The target is a transposase family protein from Anaerolineae, possibly a single domain of it: MGILIGQEAKPMITFENLSKRPSTFKSFTGVSVVAFEELLAQVTPLWVESERARLARPQRKRAIGGGRKPALALREQLLLTLVWLRLYLTTEALGDLFGIDKATVSRYTRRRLPVLRALARPP

The starting binder is a nanobody, numbered sequentially along its chain: QVQLQESGGGLVQPGGSLRLSCAASGSTSDILYMGWYRQPPGKQREWVATILDYDFTGYADSVKGRFAISRDNAKNTVYLQMNDLKPEDTAVYYCNARTGGRESWGQGTQVTVSS

All structures and binding effects here are computed, not measured, and may be mistaken.

Q: Would you expect L52M with T57S, both in the binder's CDR2, to destabilise the complex?

A: Yes, it is likely much destabilised. In the starting design, our reference, L52 rests against target F28 and L97, while T57 only grazes the target. The variant has no reliable pose, so neither mutation can be singled out.

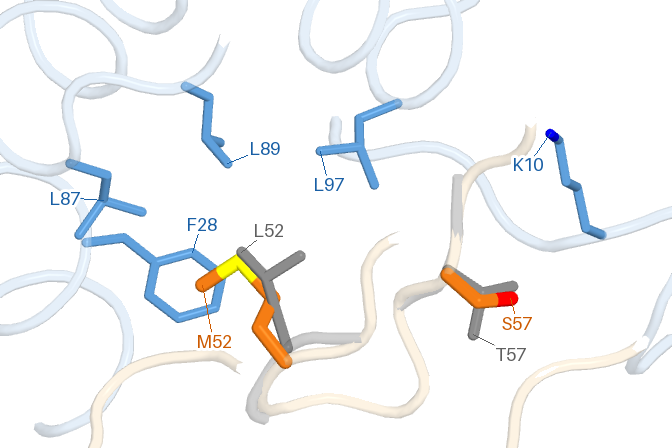
L52M and T57S overlaid on the reference pose near target F28 and L97, with old side chains gray, new ones orange and target residues blue. These views use one predicted model apiece and draw its polar contacts as dashes; a bond that most other predictions lack is treated as absent in the text.

Q: Is G58Q in CDR2 with R98Y in CDR3 a gain, a loss or neutral for binding?

A: A large predicted loss, with no dependable placement. R98 lies against target Y88 and hydrogen-bonds to the backbone of target L87, while G58 skims target K10, D96 and L97. Tyrosine may miss that bond, or glutamine may lack room.

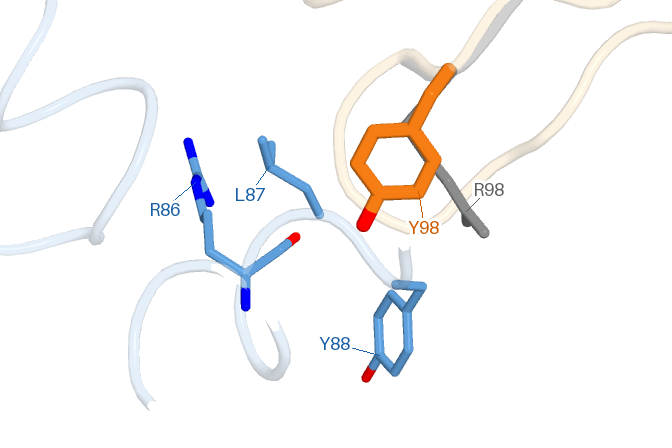
R98Y overlaid on the reference pose beside target R86, L87 and Y88.

Q: Does Y33F in CDR1, together with R98P, reduce binding?

A: Yes, predicted binding falls sharply, and the pose is uncertain. Both original residues hydrogen-bond to the backbone of target L87. Phenylalanine and proline have no side-chain donor, and proline may also bend CDR3.

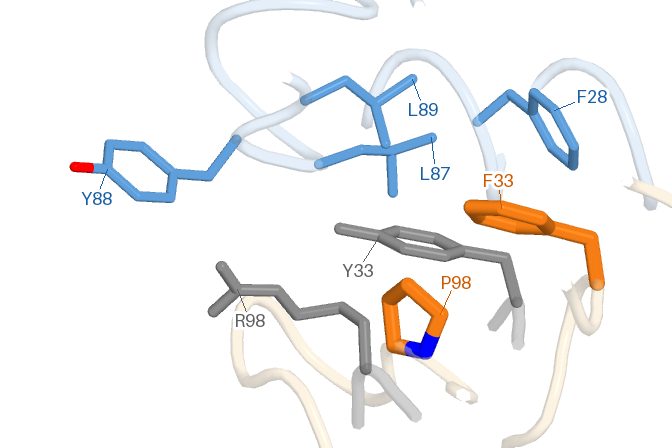
Y33F and R98P near target L87, Y88 and L89.

Q: Do D53G and T57I in CDR2 strengthen or weaken the complex?

A: They are predicted to weaken it greatly. D53 sits against target F28, and T57 brushes target K10, D96 and L97. Glycine might loosen the loop and isoleucine removes a hydroxyl, but no trustworthy pose is available to test either idea.

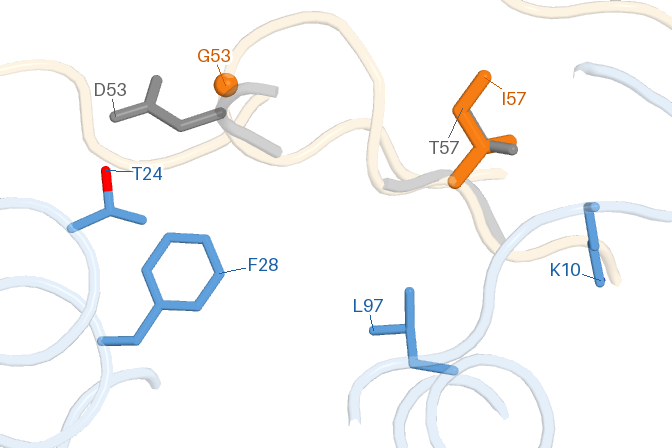
D53G and T57I overlaid on the reference pose near target K10, T24, F28 and L97.

Q: Would Y33Q with G58P be a gain or a loss for binding?

A: A heavy computed loss, leaving the pose unresolved. Glutamine removes the ring that meets target L87 and L89, while proline constrains a backbone that glycine leaves free. Either could be responsible.

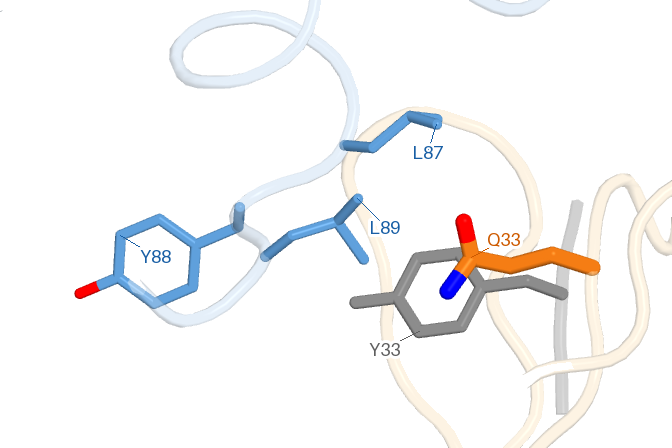
Y33Q beside target L87, Y88 and L89.

Q: How about Y33H alone: better binder, worse binder or equivalent?

A: A better binder, as modelled, and the new reference. Like tyrosine, histidine contacts target L87 and L89 and hydrogen-bonds to the L87 backbone. The smaller ring may fit more easily, but these unchanged contacts do not explain the gain. Nor does binder D61 coming close to the like-charged target D96.

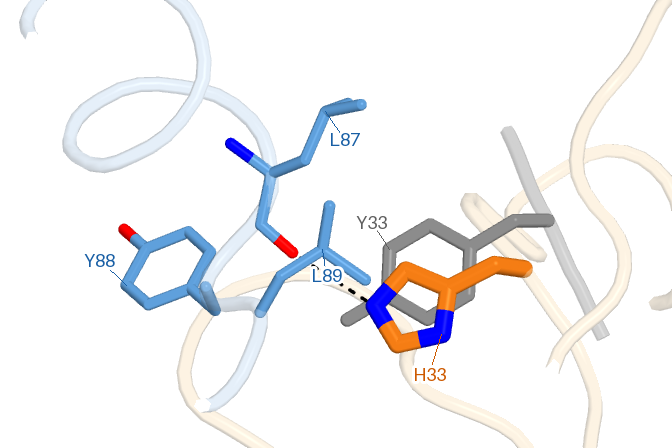
Y33H beside target L87, Y88 and L89.

Q: Would you expect L52V, with G101S in CDR3, to destabilise the complex?

A: No, it is likely stabilised, and both mutations join H33 in the reference. V52 keeps target F28 and L89 but lets go of L97, while S101, like glycine, hardly reaches target Y88. Binder D53 and D55 now form salt bridges with target R21, and binder F56 settles against it too. Perhaps the shorter valine lets CDR2 reseat, though the two mutations are not tested separately.

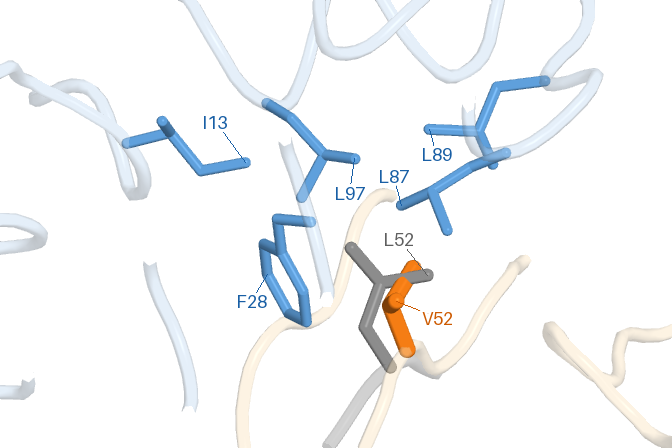
L52V among target F28, L89 and L97.

Q: Would you label G100E, in CDR3, a gain, a loss or neutral?

A: A predicted loss. Glutamate, like glycine, only brushes target Y88, although binder L32 gains a contact with that ring. A charge without a partner may be costly, but the contacts offer no clear cause.

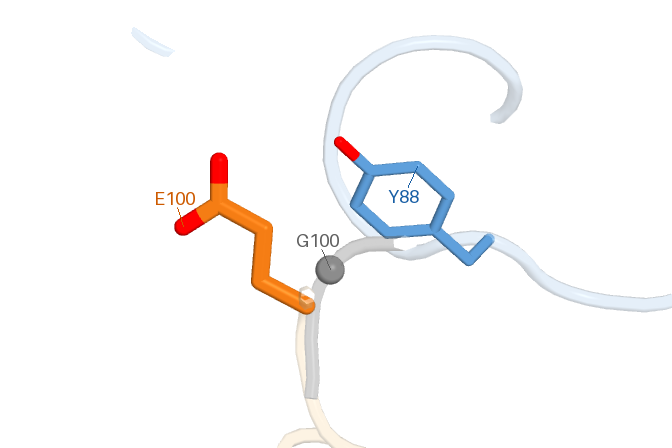
G100E beside target Y88.

Q: Does G100E reduce binding when paired with F56Y in CDR2?

A: Yes, the pair is expected to reduce it. F56 nestles among target M12, I13, L18, R21 and F28. Tyrosine trades target M12 for P11 and adds a hydrogen bond to R21, while E100 now leans on target Y88. Since G100E also loses alone, we can say only that F56Y does not rescue it.

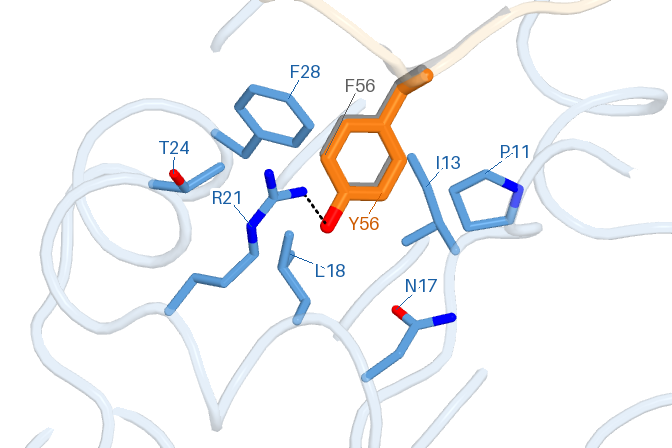
F56Y among target P11, I13, L18, R21 and F28.

Q: Do D53I and G58F strengthen or weaken the complex?

A: They weaken the modelled complex severely, and no convincing pose emerges. Isoleucine cannot keep D53's salt bridge with target R21. Phenylalanine may also be too bulky where G58 passes target D96 and L97.

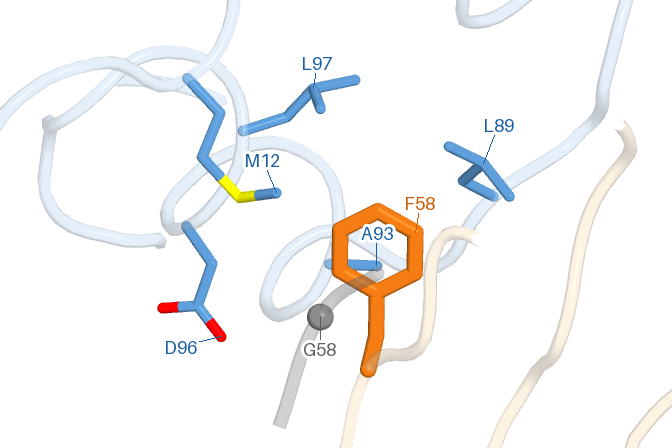
G58F near target A93, D96 and L97.

Q: Would F56M with R98E be a gain or a loss?

A: A large predicted loss. Methionine removes the ring from the largely hydrophobic patch around target I13 and F28, and glutamate reverses the charge beside target Y88. The variant cannot be placed with confidence, so its new contacts are unknown.

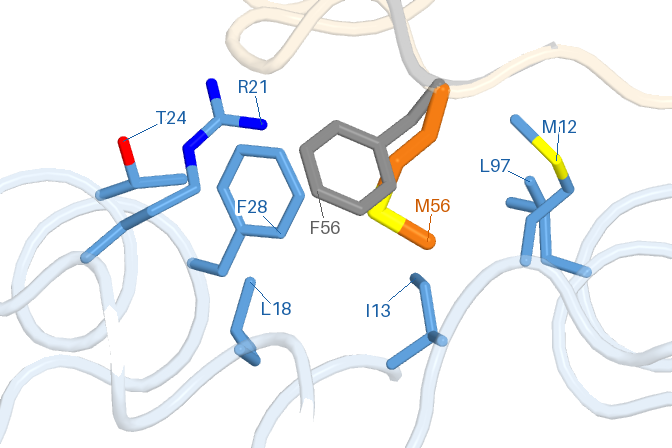
F56M overlaid on the reference pose among target M12, I13, L18, R21 and F28.

Q: Taken alone, does D53G make a better, worse or equivalent binder?

A: A worse one, by prediction. Glycine gives up the salt bridge with target R21 and most of the contact with target F28. With the mutation isolated, we can infer that the aspartate helps, through those contacts or by steadying the loop.

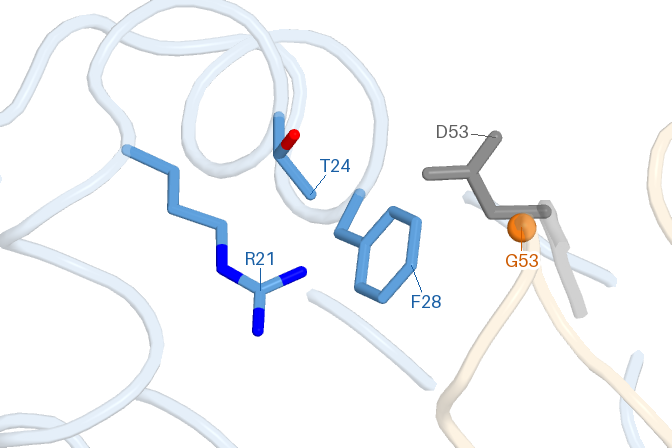
D53G near target R21, T24 and F28.

Q: Would you expect T50Y, in CDR2, to destabilise the complex?

A: Yes, the predicted destabilisation is large, with no credible pose. The small T50 fits against target A93, and a tyrosine ring probably needs more room than that helix leaves.

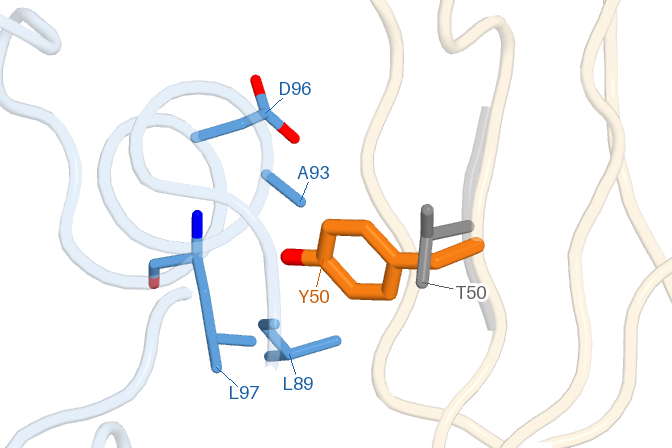
T50Y near target L89, A93, D96 and L97.

Q: Is G100T a gain, a loss or neutral?

A: Neutral in the prediction, so the reference keeps glycine. Threonine turns a glancing touch on target Y88 into real packing, but binder H33 loses its packing against target L87, as does binder W47 against target D96. These changes may cancel.

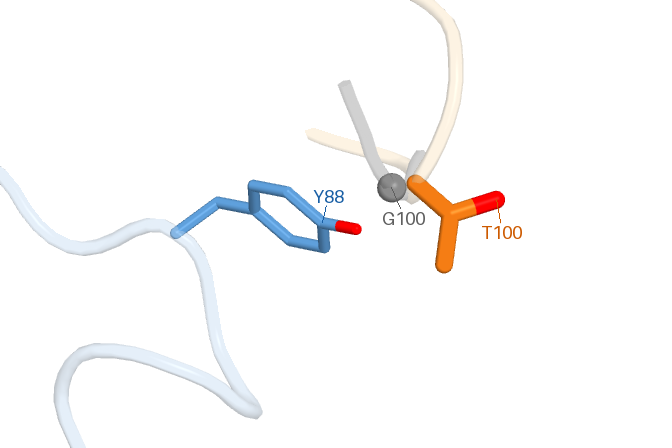
G100T beside target Y88.

Q: Does H33M with S101F reduce binding?

A: Yes, computed binding drops steeply. M33 meets target F28 and L89 but lacks histidine's bond to the L87 backbone, while F101 presses on target Y88, which serine scarcely reaches. The pose shifts: binder L32 leaves target L87, and binder W47 leaves target E92 and A93. New CDR2 contacts with target M12, N17 and T24 apparently do not compensate, and either mutation could drive the move.

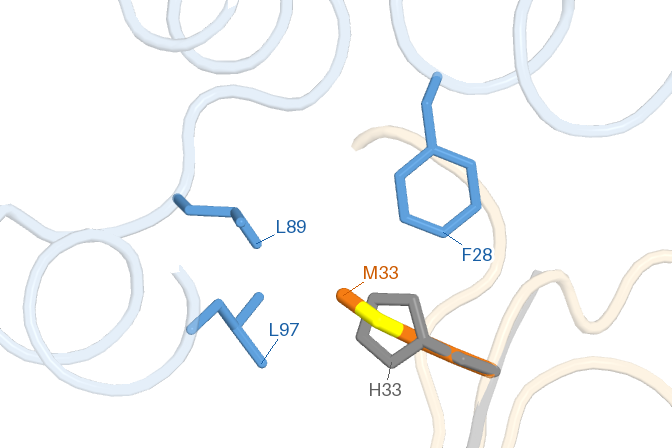
H33M near target F28, L89 and L97, with the reference binder overlaid on the new pose.

Q: Does D55W, in CDR2, strengthen or weaken the complex?

A: It is predicted to weaken it. The salt bridge from D55 to target R21 gives way to faint contact with target M12 and R21. Binder D53 and F56 also lose hold of that arginine, suggesting that the three residues engage it together.

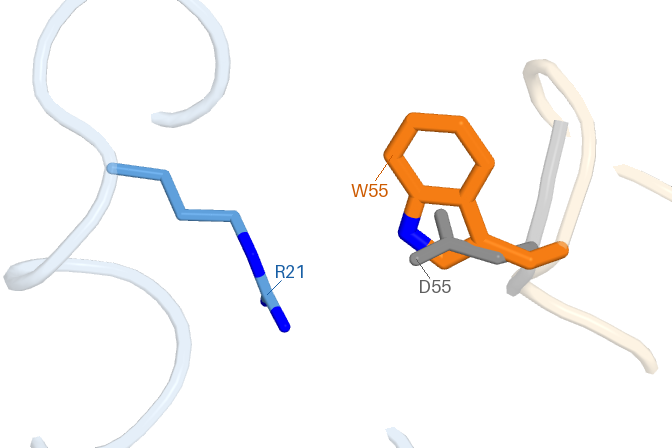
D55W beside target R21.

The best design carries Y33H, L52V and G101S, and is predicted to bind far better than the start, with moderate confidence in its interface: QVQLQESGGGLVQPGGSLRLSCAASGSTSDILHMGWYRQPPGKQREWVATIVDYDFTGYADSVKGRFAISRDNAKNTVYLQMNDLKPEDTAVYYCNARTGSRESWGQGTQVTVSS

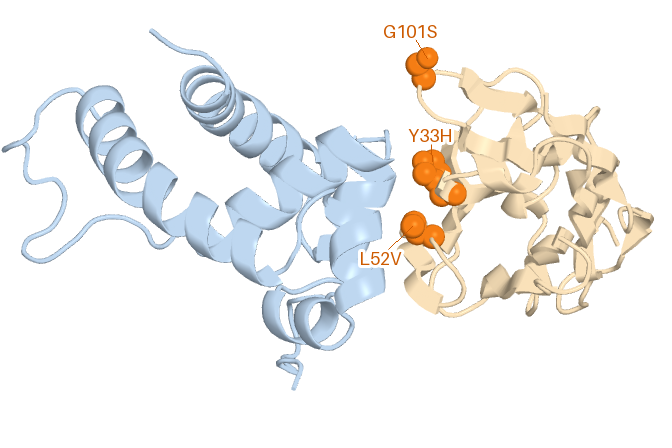
The final complex, with the target pale blue, the binder pale orange, and Y33H, L52V and G101S as orange spheres.

So what does this target want? The predictions favor a CDR2 with aspartates at 53 and 55 facing target R21, phenylalanine at 56 against target M12, I13, L18 and F28, and compact side chains at 50 and 52. At binder position 33 they favor histidine, a ring that also hydrogen-bonds to the target's L87 backbone. Around these, binder L32 and R98 cover target L87 and Y88. Binder W47, Y59 and K64, none of them varied, meet target D96 through packing, a backbone hydrogen bond and a salt bridge, respectively.

The predictions disfavor removing either aspartate, or placing tyrosine at 50 or glutamate at 100. Replacing binder G58 or R98 also looks risky, though that evidence comes only from paired mutations.